A binder for this site on Prp, the ribosomal processing cysteine protease from Bacillales, faced a problem of mixed chemistry. The target's helices presented hydrophobic side chains among serines, asparagines and charged groups, so any surface that covered the oily parts also had to accommodate polar atoms that are costly to take out of water.

Target sequence: MIAVEILYDGSNIKGFTVEGHAEYAQYGEDIVCSSVSILTIGTINSIIRMCKKEIKIEQDDGYIQVLLPKSIMKKDEAIILLTSMIYNLKDLEQNYPNNIQVLTK

The starting design was a 73-residue minibinder that met the target with its first and third helices: QSSSRRFFPFLSEELERMFIRNNAELFGLSEDELREILEELAREGYSYSSAADFGEFLEALLERARARRAARQ

This is the structural model for those sequences.
């Protein structure tokens, strides 16, 4: 199972963590794993491009943590794109409830 | 032909439909407006099959959504 936890500073999205493995299919054929990777890292890539600021990504085996600088947390682009990411991850959770869990406030 | 054009090959058809619905509402667009932008981006050769490509796609998507909303004023 993949666990995505959304991190908050007050009402603002501060970042997120991604941990575990979906166990939906074999590695390289897992649509849940690939979808989570594209949705999470792809969204961060877009925010980096639009805000032109470095975002710290910590990675280890089966673990990712992303924390946004406070200046990025409040930008409309980051808010909109992270909200889109959360909606899409929740939809994925609804369709694969045994393979992904999304933890929000 | 078929109305089943795929924009996000990394998602299932069901997830793609849900993406369109949720994001149209979020961006202040109709689903038809969002589909038009997706068709434009596909014709321009945007790819969404990797995290890097998806990032470029999202940037372009948001810019076009904002332009359509601005044109309503």
């Amino acid at each position: 199972m993949i666990a995505v936890e959304i991190l908050y500073d007050g009402s603002n999205i501060k970042g997120f963590t991604v941990e575990g493995h979906a166990e939906y299919a074999q590695y390289g054929e897992d649509i849940v794993c690939s979808s989570v990777s594209i949705l999470t890292i792809g969204t961060i890539n877009s925010i980096i491009r639009m805000c032109k600021k470095e975002i710290k990504i910590e990675q280890d085996d089966g673990y990712i943590q992303v924390l946004l600088p406070k200046s990025i947390m409040k930008k409309d682009e980051a808010i909109i794109l992270l909200t889109s990411m959360i909606y899409n991850l929740k939809d994925l959770e609804q369709n694969y409830p045994n393979n992904i869990q999304v933890l929000t406030k | 032909q078929s109305s089943s054009r795929r924009f996000f090959p990394f998602l299932s058809e069901e997830l793609e439909r849900m993406f369109i619905r949720n994001n149209a509402e979020l961006f202040g667009l109709s689903e038809d407006e969002l589909r038009e932008i997706l068709e434009e981006l596909a014709r321009e050769g945007y790819s969404y099959s990797s995290a890097a490509d998806f990032g470029e796609f999202l940037e372009a998507l948001l810019e076009r959504a904002r332009a359509r909303r601005a044109a309503r004023q």

Every structure and every change in binding described here came from computation, and none was measured. Each variant was made from the best design so far and compared with it.

The swap E59->Y, in the binder's third helix, was predicted to impair binding. E59 had lain against the target's R49 and M50 and formed a salt bridge with R49. Tyrosine kept the packing and a backbone hydrogen bond to the target's S46, but had no charge to offer. The missing salt bridge was a likely cause, although the binder's N23 also lost its hydrogen bond to the target's N88.

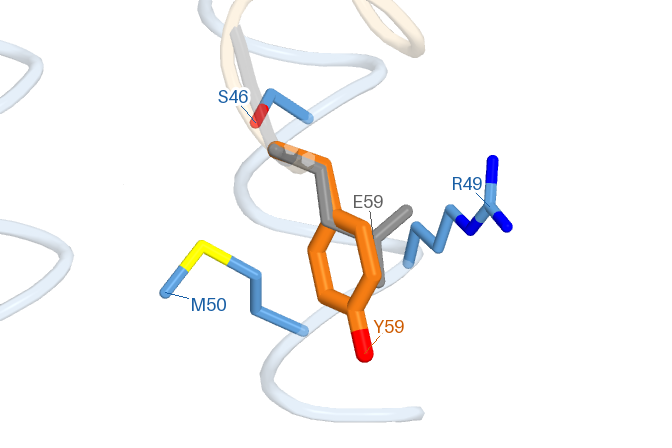
E59->Y is shown with the old side chain in gray, the new one in orange and the target's S46, R49 and M50 in blue. Here and below, any dashes link polar atoms that lie close in one sampled model; the text counts only contacts that most of the models share.

With N22->D + A51->V + A52->P, the design was predicted to bind more weakly. N22, in the first helix, had rested on the target's Y87 and hydrogen-bonded to its D91, whereas aspartate put a negative charge beside that carboxylate. In the third helix, V51 reached the target's I38 as well as I41 but lost a backbone hydrogen bond to its N45, which position 52 only grazed before and after. Charge repulsion was a plausible cost, but the swaps could not be judged separately.

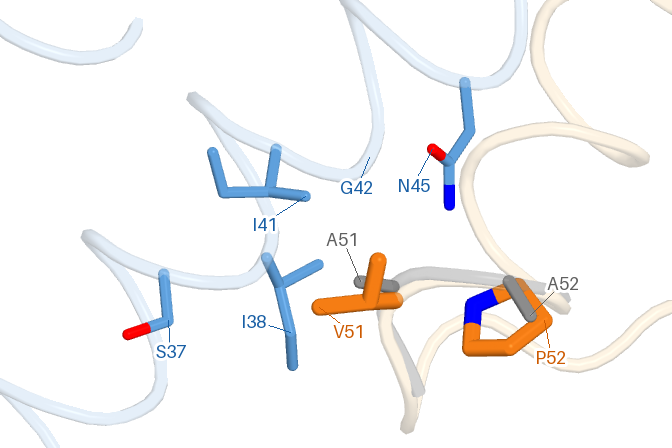
A51->V and A52->P appear beside the target's S37, I38, I41, G42 and N45.

N22->R left predicted binding about the same. Arginine stayed against the target's Y87 and replaced the hydrogen bond to its D91 with a salt bridge. The cost of desolvating and ordering a long, charged side chain may have offset the attraction. Asparagine was retained.

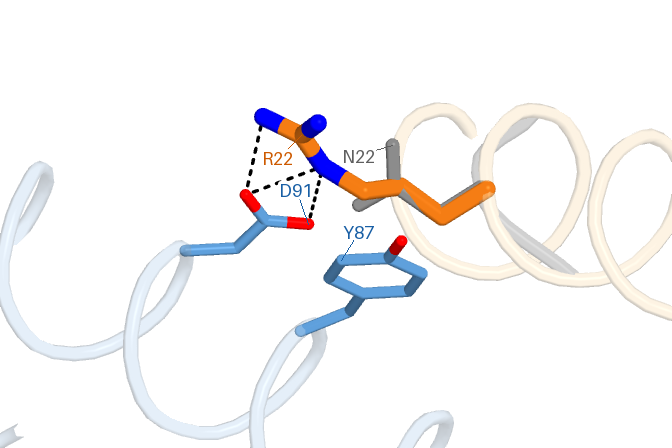
N22->R is shown with the target's Y87 and D91.

S50->T, in a binder loop, made no appreciable difference in the model. Serine and threonine both only brushed the target's I38, so the added methyl group apparently found little to do. The swap was not kept.

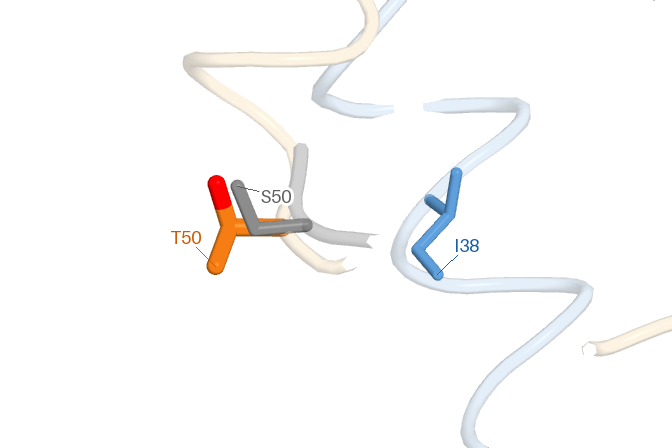
S50->T is drawn next to the target's I38.

L26->F made the design much less likely to bind, by the model. L26, in the first helix, had nestled among the target's I80, T83, S84 and Y87. The variant could not be placed reliably on the target, leaving no new contacts to read, but a rigid aromatic ring may have been too bulky for that space.

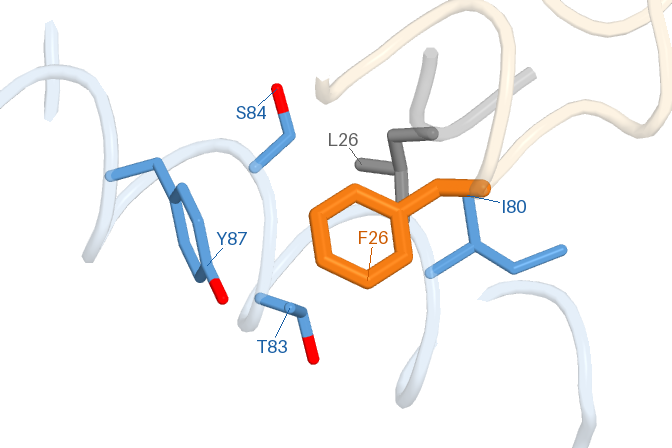
L26->F appears with the target's I80, T83, S84 and Y87.

The S50->Y variant was predicted to bind far more weakly. Serine had made only a glancing contact with the target's I38, and tyrosine found no consistent partner. These contacts did not explain so large a loss. Since threonine had been tolerated, the loop may have lacked room for a much larger residue.

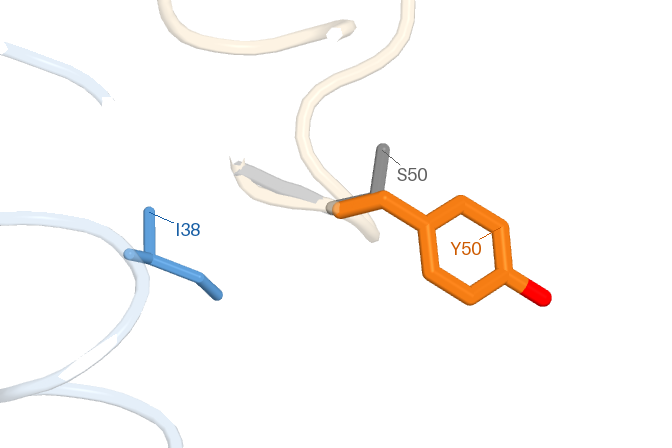
S50->Y is drawn with the target's I38.

F54->Q was predicted to impair binding severely. From the third helix, F54 had covered the target's I38, L39 and G42. Glycine has no side chain and can leave a hollow on a helix that suits a flat ring. Glutamine, polar and flexible, was probably a poor match for this hydrophobic patch, and the model found no dependable arrangement for the complex.

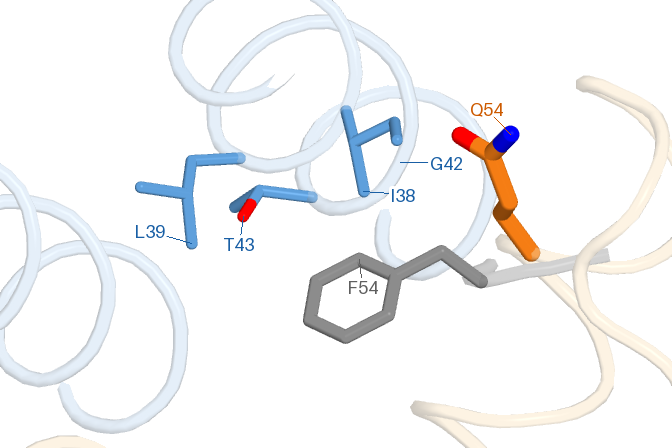
F54->Q is shown with the target's I38, L39, G42 and T43.

M18->N, in the first helix, was predicted to improve binding. Both residues lay against the target's D91, and no new hydrogen bond appeared, so the contacts gave no clear reason. A short polar amide may simply have been a better neighbor for a carboxylate than methionine was. This variant replaced the starting sequence as the best design so far.

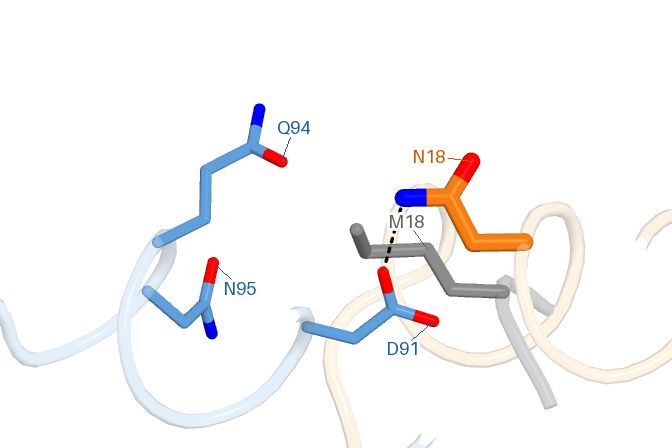
M18->N appears beside the target's D91, Q94 and N95.

Adding L26->I gave a design predicted to bind more tightly. Isoleucine touched the same target residues as leucine, I80, T83, S84 and Y87, while the binder's neighboring F27 gained contact with the target's L81. Leucine and isoleucine differ in where they branch, so this result, taken with that for phenylalanine, suggested a site sensitive to shape as well as size. I26 was carried forward with N18.

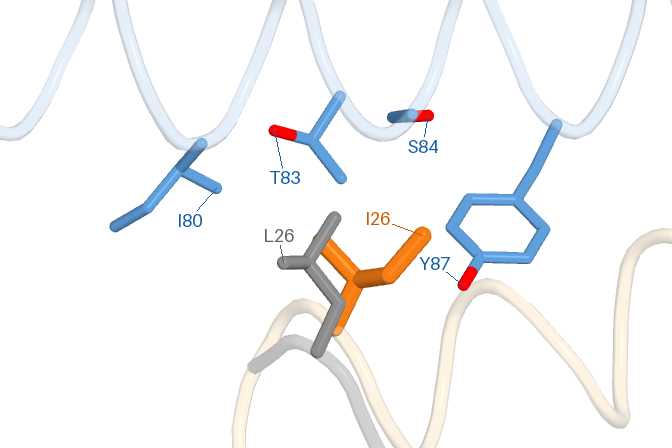
L26->I is shown among the target's I80, T83, S84 and Y87.

The combination F19->Y + I26->M + F54->N was far less likely to bind, by the model, and yielded no trustworthy structure of the complex. It altered F19, which had leaned on the target's N88, replaced the branched I26 with a flexible chain, and put a small amide where F54 had covered the target's I38, L39 and G42. The last change resembled F54->Q, but no swap could be singled out.

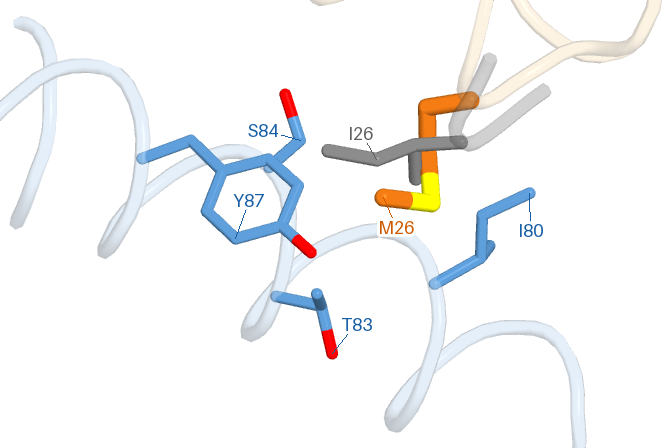
I26->M is drawn with the target's I80, T83, S84 and Y87.

For A51->N + A52->H + L58->T, all in the third helix, the prediction was much weaker binding. N51 stayed on the target's I41 and traded a backbone hydrogen bond to its N45 for bonds to its S37 and the backbone of its I38. H52, like alanine, hardly met the target. L58 had fitted against the target's T43, S46 and L81, whereas threonine offered only a hydrogen bond to S46. Taken together, the new polar contacts seemed a poor exchange for the lost packing.

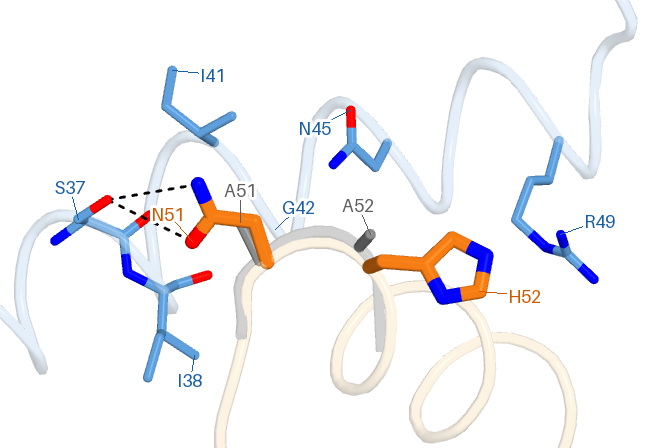
A51->N and A52->H appear with the target's S37, I38, I41, G42, N45 and R49.

N23->P greatly impaired predicted binding, and the variant's position on the target was uncertain. N23 had hydrogen-bonded to the target's S84 and N88, satisfying polar groups within the interface. Proline could supply neither bond and, lacking a backbone NH, may also have distorted the first helix.

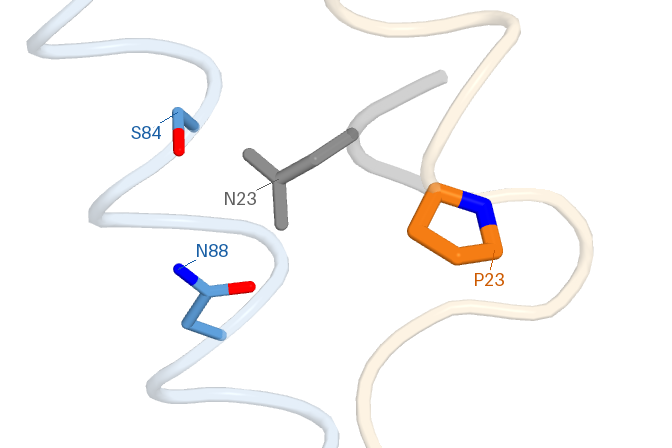
N23->P is shown with the target's S84 and N88, the variant laid onto the earlier design's pose.

With F54->L, the design was predicted to bind much more weakly. Leucine still touched the target's I38 and G42 but no longer reached its L39, and the binder's L58 lost contact with the target's T43 and L81. Hydrophobic character alone was apparently insufficient. The ring may have both filled its own site and helped seat the next turn of the helix.

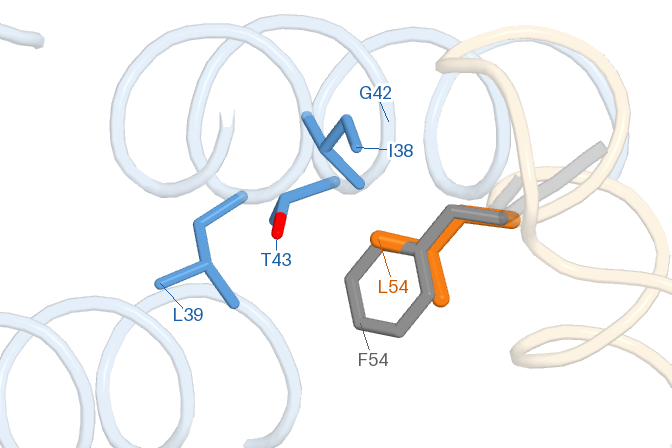
F54->L is drawn beside the target's I38, L39, G42 and T43.

F54->V made binding far less likely in the model, which could not settle on a bound structure. Valine, shorter than leucine, presumably could not span the target's I38, L39 and G42. Polar and smaller aliphatic replacements had now both fared badly here, pointing to a need for the size and flat shape of phenylalanine.

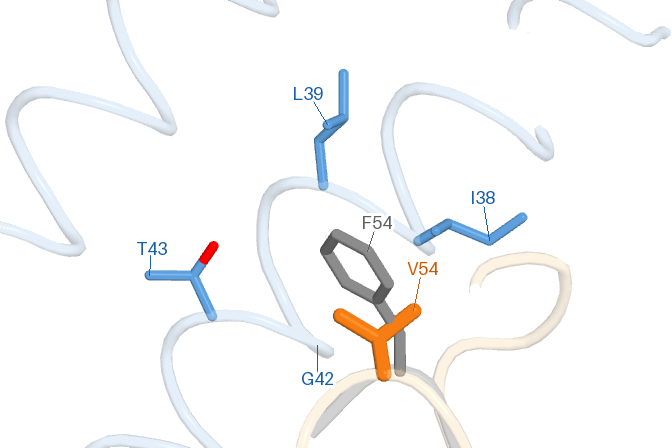
F54->V appears with the target's I38, L39, G42 and T43.

The charge reversal E14->R, in the first helix, left predicted binding essentially unchanged. Glutamate had scarcely reached the target's N95, whereas arginine formed a hydrogen bond to it. At the rim of an interface, water competes for such bonds, which may be why this one added so little. E14 stayed.

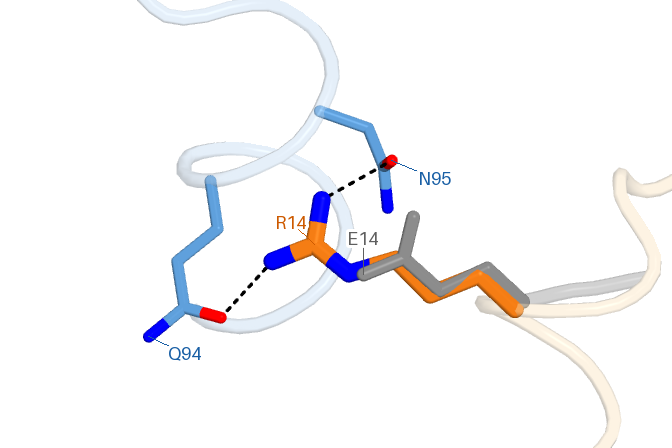
E14->R is shown near the target's Q94 and N95.

F19->D + G55->F + R66->A was predicted to weaken binding sharply, and no reliable complex emerged. Aspartate put a charge where F19 had met the target's N88. Phenylalanine added bulk where G55 had come close enough for a backbone hydrogen bond to the target's S46. Alanine removed the side chain that had formed a salt bridge with the target's E77. Any of these could have contributed.

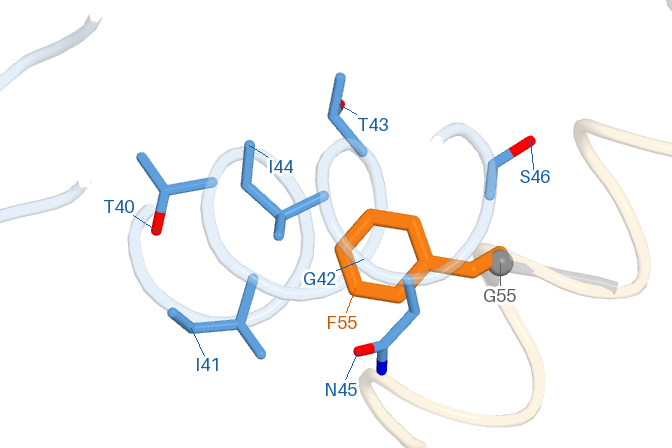
G55->F is shown with the target's T40 through S46, the variant laid onto the earlier design's pose.

F19->Y + G55->A + L62->Y was predicted to improve binding. Y19 remained against the target's N88. A55 packed against the target's G42, N45 and S46 in place of glycine's backbone hydrogen bond. Farther along the third helix, Y62 kept leucine's contacts with the target's M50, E77 and I80 but not its L81, and the binder's R66 lost its packing and salt bridge with E77.

Alanine may have filled a small gap while steadying the helix, and the tyrosine hydroxyls may have suited their partly polar surroundings, but the gain belonged to the set as a whole. It also showed that a favorable prediction was possible without the R66 salt bridge. All three swaps entered the best design so far.

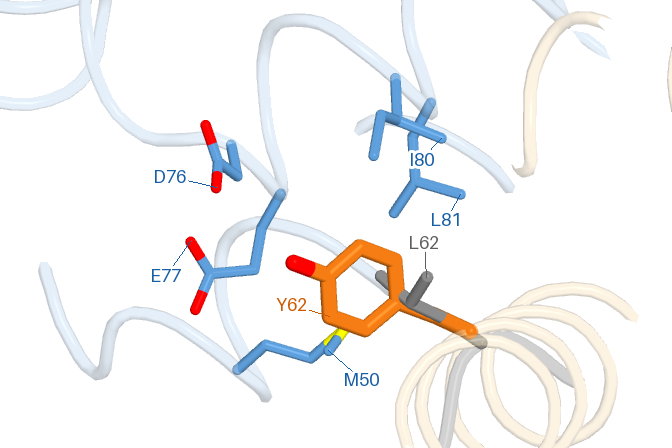
L62->Y appears with the target's M50, D76, E77, I80 and L81.

The N18->Q variant was predicted to bind about as well as its parent. Where asparagine had simply rested on the target's D91, the longer glutamine hydrogen-bonded to its D91 and Q94, and the binder's A55 gained a backbone hydrogen bond to the target's S46. These bonds may have done little more than replace bonds to water, and N18 was kept.

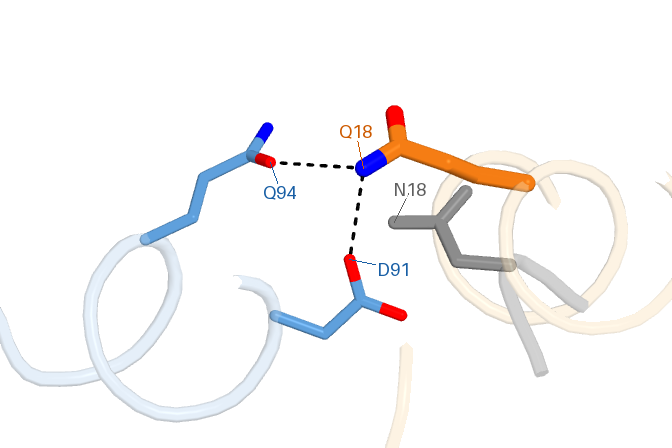
N18->Q is drawn with the target's D91 and Q94.

N18->H had no clear effect on modelled binding, although histidine only skimmed the target's D91. Asparagine, glutamine and histidine thus fared alike despite different contacts, while methionine had fared worse than asparagine. Polarity at this position seemed to matter more than any particular bond. Asparagine again stayed.

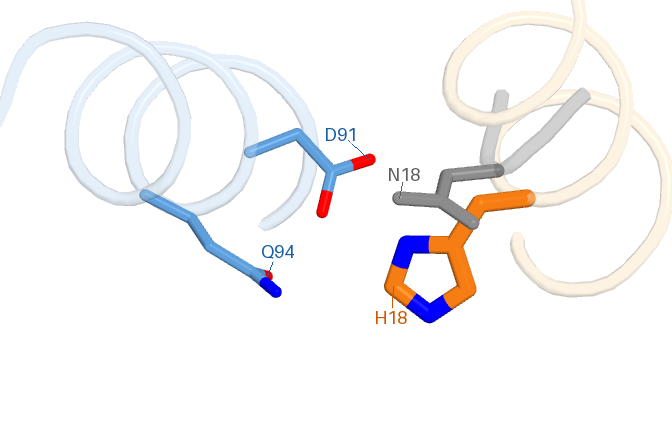
N18->H is shown beside the target's D91 and Q94.

The best design overall carried M18->N + F19->Y + L26->I + G55->A + L62->Y. It was predicted to bind much more tightly than the starting design, and its interface was modelled with confidence.

Final sequence: QSSSRRFFPFLSEELERNYIRNNAEIFGLSEDELREILEELAREGYSYSSAADFAEFLEALYERARARRAARQ

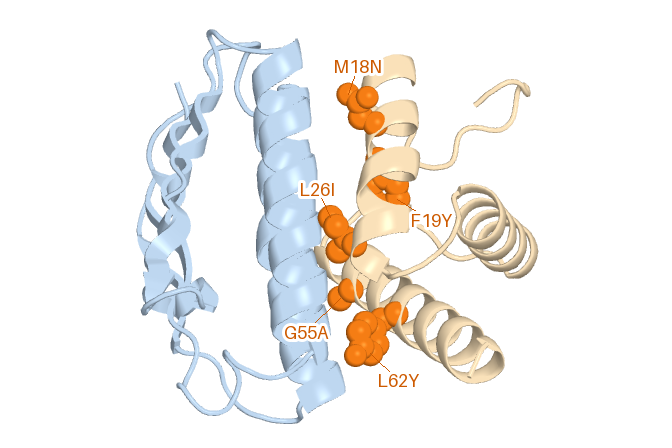
The final complex is shown with the target in pale blue, the binder in pale orange and the side chains that differ from the start as orange spheres.

The predictions favored a binder whose two contacting helices matched the target closely in shape. On the third helix, that meant phenylalanine at 54 over the target's I38, L39 and G42, and glutamate at 59 paired with its R49. A small alanine at 55, leucine at 58 against the target's T43, S46 and L81, and tyrosine at 62 completed that face, though the evidence for these came only from combined swaps. On the first helix, the predictions favored isoleucine at 26 between the target's I80 and Y87, and a polar residue at 18 beside its D91. The best design also kept an aromatic ring at 19, asparagine at 22 bonded to the target's D91, and asparagine at 23 bonded to its S84 and N88.

The predictions disfavored smaller or polar residues at 54, large rings at 26 or 50, and proline at 23. With less certainty, they also argued against a negative charge at 19 or 22, bulk at 55 and a short polar residue at 58. Extra hydrogen bonds or a salt bridge from positions 14, 18 and 22 brought no clear predicted gain, so the model gave more reason to protect well-fitted packing than to add polar contacts around it.